# Nanobody substitutions against TraN

The target was the bacterial conjugal transfer protein TraN.

Target sequence: MCHYVGTYCTEKWALIGCVQSKKVYCCFNSKLARIINEQGRNQLQSFQPDMWGVPENPVCRGFTPEEFQMLDFSKIDLTEFFNDIKSNLPLPADVKQGAEQKIYDYYQNVQ

Starting nanobody, numbered sequentially along the chain: EVQLQASGGGLVQAGGSLRLSCAASGSTANIAQRAWYRQSPGKERELVAKSTRRGTEYADSVKGRFTISNDAAKNTVDLQMNSLKPEDTAVYYCNARTRVYYGAMYVRYDVWGQGTQVTVSS

This is the structural model for those sequences.
């Protein structure tokens, strides 16, 4: 699951122009991580004003422990994540445990 | 950085064959996917064939006629094109997808090089 950052030219020839380019994405290991980053970065000044950087220098990092503690999870819309879980019909405890584990995994990778 | 060099295009009569080659150089260790695309005038660029660790995939219009093959020792991916038709006329582009990991997240780069013209006459 990836967030598009942009495209840039990596090689130009005279008169022809761009002969090699890159499309650049920040990618996540899970849907939950994508949702938390897309909505959480908007809550934090450390990601302003350009939350994802530019394609030449993308900001594909996770949250620091301090940034993670500043997140207001009540403002994060997890509807997409829970709709996928409802389609698989797991127990509510299993759903909560899975979501918490993905949040903890994300936090650990900031280290 | 990954750099791509496509070659092997040209003019061929219908029913003929061509072999395209795409060499990759630079930081090739992180290449997760190699692919061939083509673009005819006035049309969107379309996938022809791709190669990943999970296997190969072909556009329906080329199945049975085209074969993608990977040579890890040479860092090349070739497209063998048999039973060519006039509708296969296009600029063919090779593409590589790389990943650079930063913990649980990664940057995906889709690298595009110059195309090579394939023209199939009737």
């Amino acid at each position: 699951m990836c967030h598009y950052v942009g495209t840039y030219c990596t090689e130009k020839w005279a008169l022809i122009g761009c002969v090699q380019s890159k499309k650049v994405y920040c990618c996540f290991n899970s849907k939950l991580a994508r949702i938390i980053n897309e909505q959480g970065r908007n809550q934090l000044q450390s990601f302003q004003p350009d939350m994802w950087g530019v394609p030449e220098n993308p900001v594909c990092r996770g949250f620091t422990p301090e940034e993670f503690q500043m997140l207001d999870f009540s403002k994060i819309d997890l509807t997409e994540f829970f709709n996928d879980i409802k389609s698989n019909l797991p127990l509510p405890a299993d759903v909560k445990q899975g979501a918490e584990q993905k949040i903890y995994d994300y936090y650990q990778n900031v280290q | 950085e990954v750099q791509l060099q496509a070659s092997g295009g040209g003019l061929v009569q219908a029913g003929g064959s061509l072999r395209l080659s795409c060499a990759a150089s630079g930081s090739t260790a992180n290449i997760a996917q190699r692919a061939w695309y083509r673009q005819s005038p006035g049309k969107e660029r379309e996938l022809v064939a791709k190669s990943t660790r999970r296997g190969t995939e072909y556009a329906d219009s080329v199945k049975g006629r085209f074969t993608i093959s990977n040579d890890a020792a040479k860092n090349t991916v070739d497209l063998q094109m048999n039973s060519l038709k006039p509708e296969d006329t296009a600029v063919y582009y090779c593409n590589a997808r790389t990943r650079v990991y930063y913990g649980a997240m990664y940057v995906r780069y889709d690298v595009w090089g110059q195309g090579t013209q394939v023209t199939v006459s009737s």

All structures and binding outcomes here were computed from models of the complex, not measured.

## Trial 1: p.Arg108Gly

The substitution p.Arg108Gly was expected to reduce affinity sharply. Arg108, in the binder's CDR3 loop, had formed a backbone hydrogen bond with target Tyr25 and rested against that residue and Cys27. Glycine gave no reliable pose, perhaps because it removed this packing and loosened the backbone.

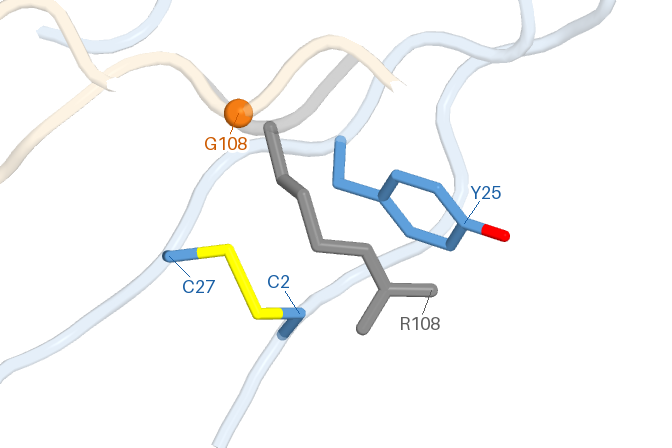
p.Arg108Gly beside target Cys2, Tyr25 and Cys27, with the old side chain gray, the new residue orange and the target blue. Only one of the repeated predictions is pictured each time, with dashes for its possible hydrogen bonds; the discussion ignores those that don't recur across predictions.

## Trial 2: p.Arg108Pro

With p.Arg108Pro, the nanobody was a much poorer predicted binder, and its placement was uncertain. Proline lacks an amide hydrogen, which probably made it a bad fit for backbone pairing with the target's strand at Tyr25.

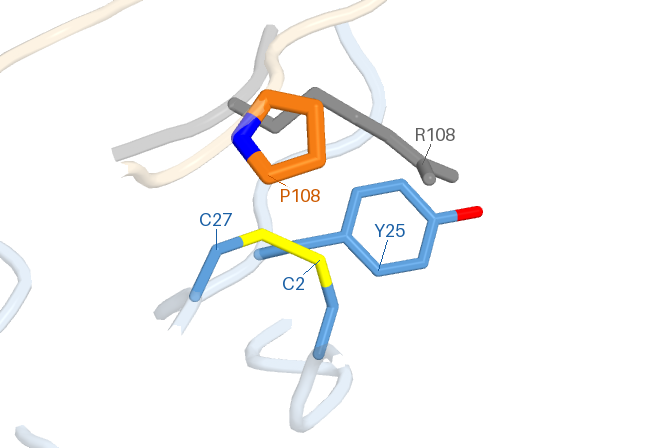
p.Arg108Pro overlaid on the earlier pose, near target Tyr25 and Cys27.

## Trial 3: p.Val111Phe

The substitution p.Val111Phe was expected to enhance affinity and became the running best. Valine had touched target Gln20 and Lys22. Phenylalanine concentrated on Lys22, against which binder Glu1 now also nestled. A flat ring plausibly covered the hydrocarbon stem of that lysine better.

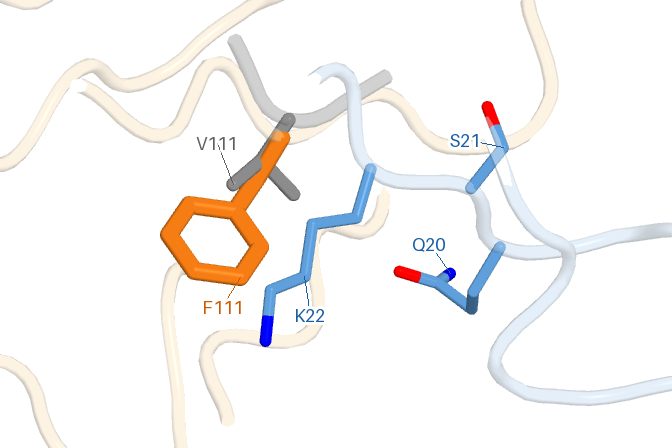
p.Val111Phe with target Gln20, Ser21 and Lys22.

## Trial 4: p.Arg108Thr

Predicted affinity fell steeply with p.Arg108Thr. Threonine kept the backbone bond and packing with target Tyr25 but lost Cys27, while binder Trp112 lost contact with target Lys23. The short, branched side chain apparently could not span the same surface.

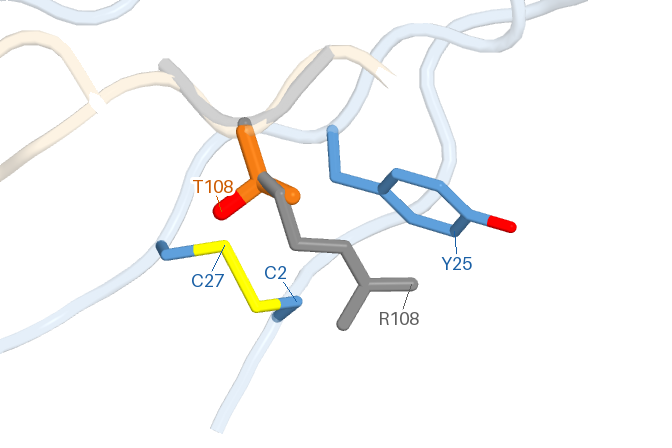
p.Arg108Thr near target Cys2, Tyr25 and Cys27.

## Trial 5: p.Tyr106Phe

Expected affinity was essentially unchanged by p.Tyr106Phe, so the running best stood. Both rings lay against target Cys27, and both residues bonded to its backbone, suggesting that the tyrosine hydroxyl contributed little.

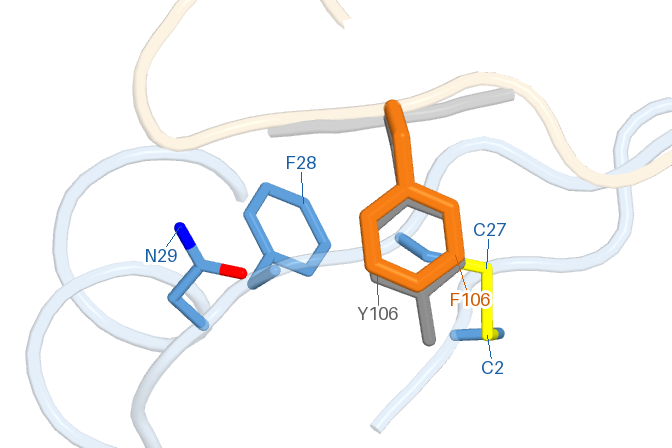
p.Tyr106Phe among target Cys27, Phe28 and Asn29.

## Trial 6: p.Phe111Tyr

The p.Phe111Tyr variant was a comparable predicted binder and was not retained. Tyrosine leaned on target Lys22 just as phenylalanine had, and its hydroxyl found no new partner.

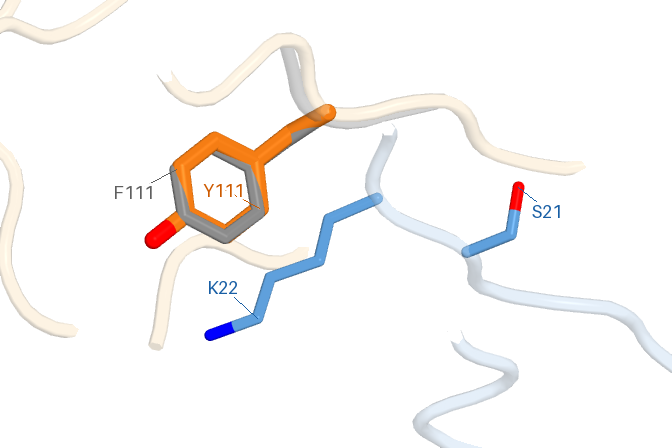
p.Phe111Tyr beside target Ser21 and Lys22.

## Trial 7: p.Met105Gln

Introducing p.Met105Gln made little difference to predicted affinity, and methionine stayed. Glutamine still touched target Phe28 but gave up Cys60 and Arg61, and binder Ala104 lost a hydrogen bond to target Asn29. The contacts did not explain why these losses were tolerated.

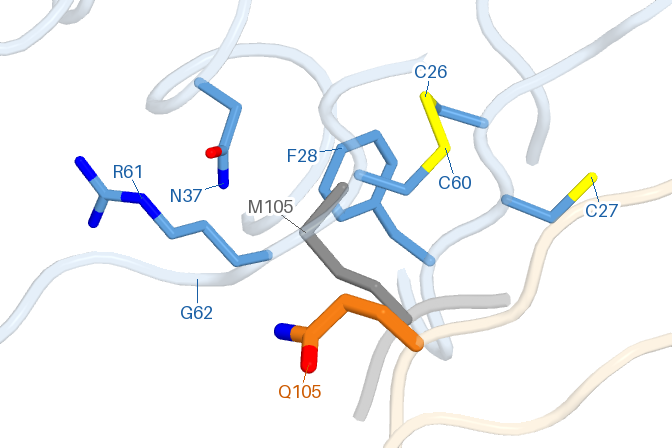
p.Met105Gln near target Phe28, Cys60 and Arg61.

## Trial 8: p.Tyr106His

A better predicted binder emerged from p.Tyr106His, which joined Phe111 in the running best. Histidine preserved the backbone bond and packing with target Cys27 and added a hydrogen bond to Asn29. Binder Tyr101 also settled against Asn29. The ring nitrogens of histidine likely offered a polar partner where tyrosine and phenylalanine could not.

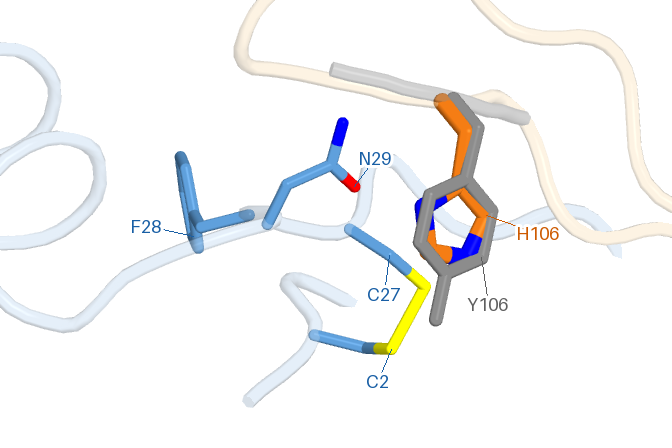
p.Tyr106His with target Cys27, Phe28 and Asn29.

## Trial 9: p.Asp110Glu

Predicted affinity held steady with p.Asp110Glu, which was set aside. The longer glutamate kept the backbone bond to target Lys23 and reached Tyr25, without evident benefit. This position seemed to work mainly through its backbone.

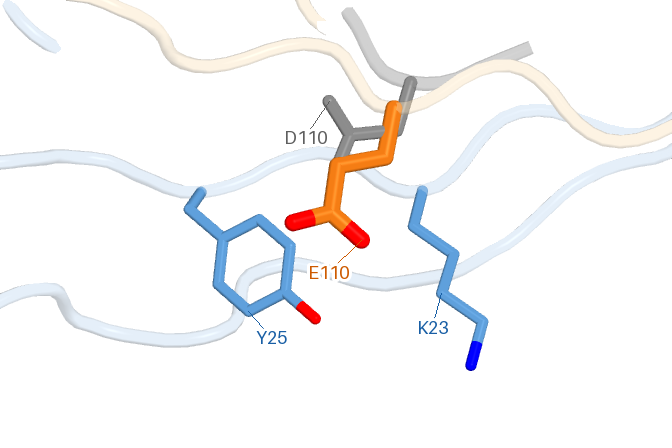
p.Asp110Glu beside target Lys23 and Tyr25.

## Trial 10: p.Met105Tyr + p.His106Val + p.Arg108Met

Together, p.Met105Tyr + p.His106Val + p.Arg108Met were expected to reduce affinity greatly. Tyr105 retained target Cys60 and Arg61 but lost Phe28. Val106 kept only the backbone bond to target Cys27, whereas Met108 preserved arginine's contacts and added target Cys2. Binder residues 101, 103 and 104 all let go of target Asn29. That disengagement may have mattered, but this trial could not single out a substitution.

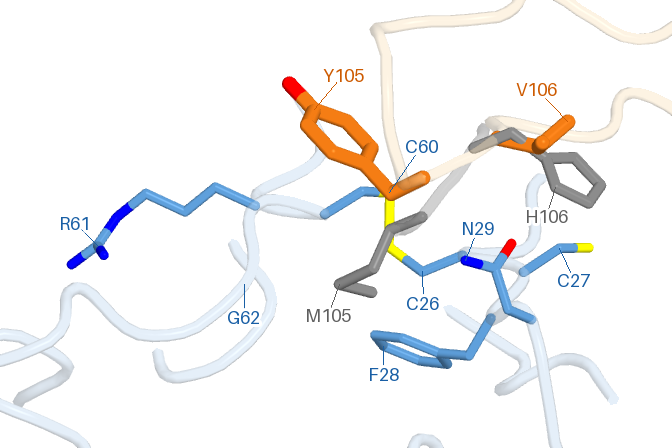
p.Met105Tyr and p.His106Val near target Cys27, Phe28, Asn29, Cys60 and Arg61.

## Trial 11: p.Ala104Val

The substitution p.Ala104Val left expected affinity about level and was not carried forward. Valine kept the backbone pairing with target Asn29, lost another hydrogen bond to it, and reached target Ala33, Tyr107, Val110 and Gln111. Binder Met105 gained target Cys26 and Cys27. A broader footprint brought no clear predicted advantage.

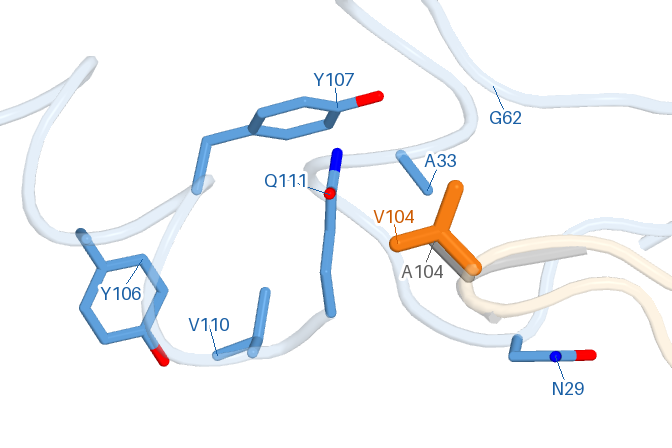
p.Ala104Val among target Asn29, Ala33, Tyr107, Val110 and Gln111.

## Trial 12: p.Val107Glu + p.Tyr109Ser + p.Phe111Ser

The combination p.Val107Glu + p.Tyr109Ser + p.Phe111Ser gave a far poorer predicted binder, with no dependable pose. Previously, binder Val107 had touched target Cys60, Tyr109 had covered target Lys22 and Val24, and Phe111 had also met Lys22. Making all three positions more polar probably stripped away hydrophobic packing, though their individual shares were unknown.

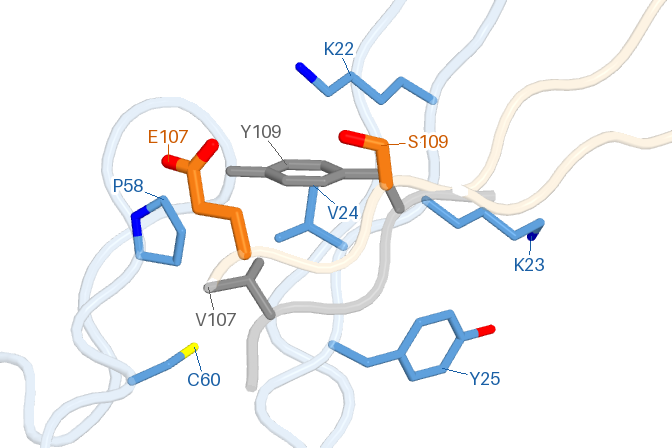
p.Val107Glu and p.Tyr109Ser overlaid on the earlier pose, near target Lys22, Val24 and Cys60.

## Trial 13: p.Phe111Thr

A large drop in predicted affinity followed p.Phe111Thr. Threonine touched target Gln20 instead of Lys22, and the distant contacts of binder residues 101, 103 and 104 with target Asn29 disappeared. Valine, phenylalanine and tyrosine had all reached Lys22, so covering that lysine appeared important.

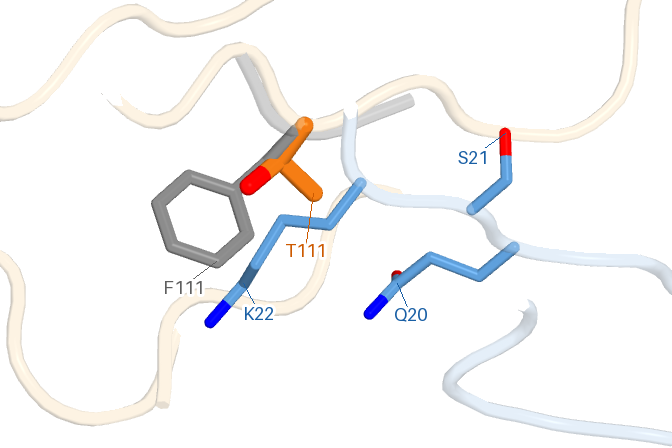
p.Phe111Thr with target Gln20, Ser21 and Lys22.

## Trial 14: p.Tyr102Ile + p.Met105Ile + p.Tyr109Trp

Combining p.Tyr102Ile + p.Met105Ile + p.Tyr109Trp was expected to reduce affinity severely, and the complex could not be modeled with confidence. Tyr102 had only grazed target Cys60, while Met105 had contacted target Phe28, Cys60 and Arg61, and Tyr109 had met target Lys22 and Val24. The replacements were all hydrophobic, so shape may have been the problem, but at which position was unclear.

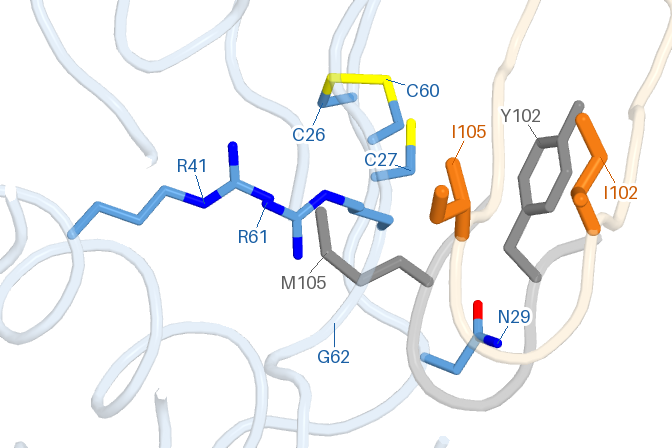
p.Met105Ile and p.Tyr102Ile overlaid on the earlier pose, near target Asn29, Cys60 and Arg61.

## Trial 15: p.Gly103Lys + p.Arg108Leu + p.Asp110Glu

The set p.Gly103Lys + p.Arg108Leu + p.Asp110Glu was expected to enhance affinity, and all three entered the running best. Lys103 kept its backbone hydrogen bond to target Asn29 and reached target Gln111. Leu108 reproduced arginine's contacts with target Tyr25 and Cys27, suggesting that packing mattered more there than charge. Glu110 stayed paired with target Lys23.

Elsewhere, binder Tyr102 bonded to Asn29 as Tyr101 withdrew, and Met105 gained target Cys26 and Trp52. Glu110 had been neutral alone, which pointed toward the other substitutions without isolating either.

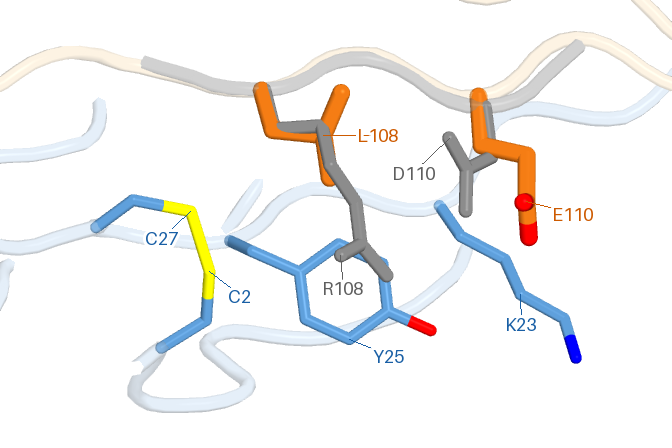
p.Arg108Leu and p.Asp110Glu along target Lys23, Tyr25 and Cys27.

## Trial 16: p.Tyr101Ser + p.Ala104Ser + p.His106Tyr

With p.Tyr101Ser + p.Ala104Ser + p.His106Tyr, the nanobody was a poorer predicted binder. Ser101 made no stable contact where tyrosine had brushed target Asn29. Ser104 added a hydrogen bond to Asn29 and traded target Tyr107 and Gln111 for Val110. Binder Tyr106 held target Cys27 but lacked histidine's bond to Asn29, and the recent gains at binder Tyr102 and Met105 vanished. The result agreed with the earlier preference for histidine, although the serines may have contributed.

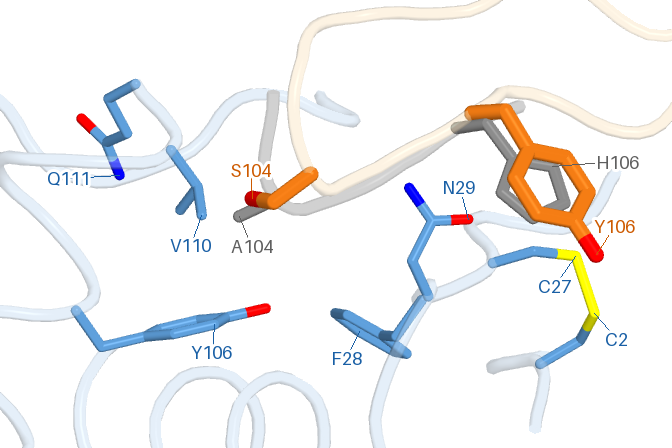
p.His106Tyr and p.Ala104Ser near target Cys27, Asn29, Val110 and Gln111.

## Trial 17: p.His106Val

On its own, p.His106Val was expected to reduce affinity substantially. Valine retained the backbone bond to target Cys27 but lost both the packing there and the hydrogen bond to Asn29. Binder residues 102 to 104 also lost their bonds to Asn29. A ring at 106 therefore seemed to support this end of the loop, and its removal might explain much of trial 10.

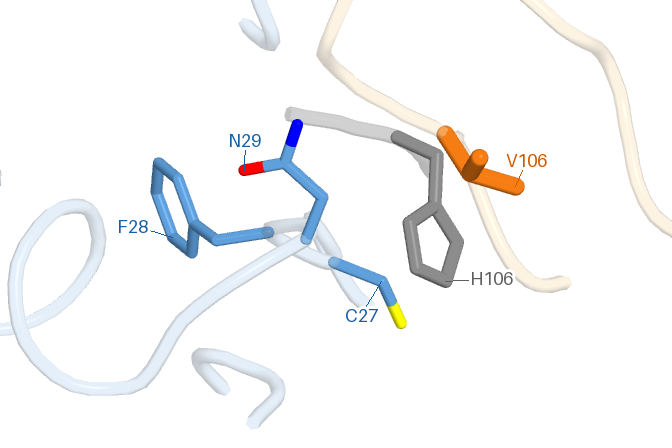
p.His106Val beside target Cys27, Phe28 and Asn29.

## The final design

The overall best came from trial 15 and carried p.Gly103Lys + p.Tyr106His + p.Arg108Leu + p.Asp110Glu + p.Val111Phe. It was a far better predicted binder than the starting nanobody, with a confidently modeled interface.

Final sequence: EVQLQASGGGLVQAGGSLRLSCAASGSTANIAQRAWYRQSPGKERELVAKSTRRGTEYADSVKGRFTISNDAAKNTVDLQMNSLKPEDTAVYYCNARTRVYYKAMHVLYEFWGQGTQVTVSS

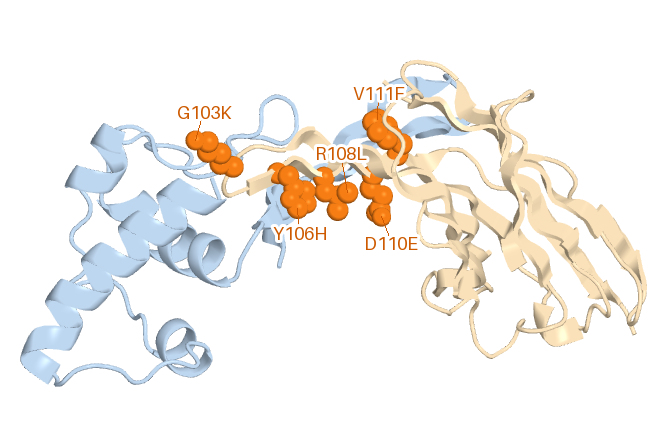
The final complex, with the target pale blue, the binder pale orange and the side chains that differ from the start as orange spheres.

## What TraN wants from a binder

The predictions favored a binder that ran alongside the target's strand, pairing backbone to backbone. Binder residues 104, 106, 108, 110, 112 and 114 met target Asn29, Cys27, Tyr25, Lys23, Ser21 and Val19, respectively.

Side-chain preferences were clearest at three binder positions. Position 106 favored a ring against target Cys27, preferably histidine, which also bonded to Asn29. Position 108 favored enough reach to cover target Tyr25 and Cys27, as arginine and leucine had. Position 111 favored phenylalanine or tyrosine against target Lys22. Binder Val107 and Tyr109 supplied further packing, though neither was tested alone. There was more latitude for valine at 104, glutamine at 105 and glutamate at 110.

The models argued against glycine, proline or threonine at 108, valine at 106, threonine at 111, and making 107, 109 and 111 polar together. Extra contacts alone did not guarantee higher predicted affinity. The favored designs preserved the backbone pairing, covered Lys22 and Cys27, and kept CDR3 engaged with Asn29.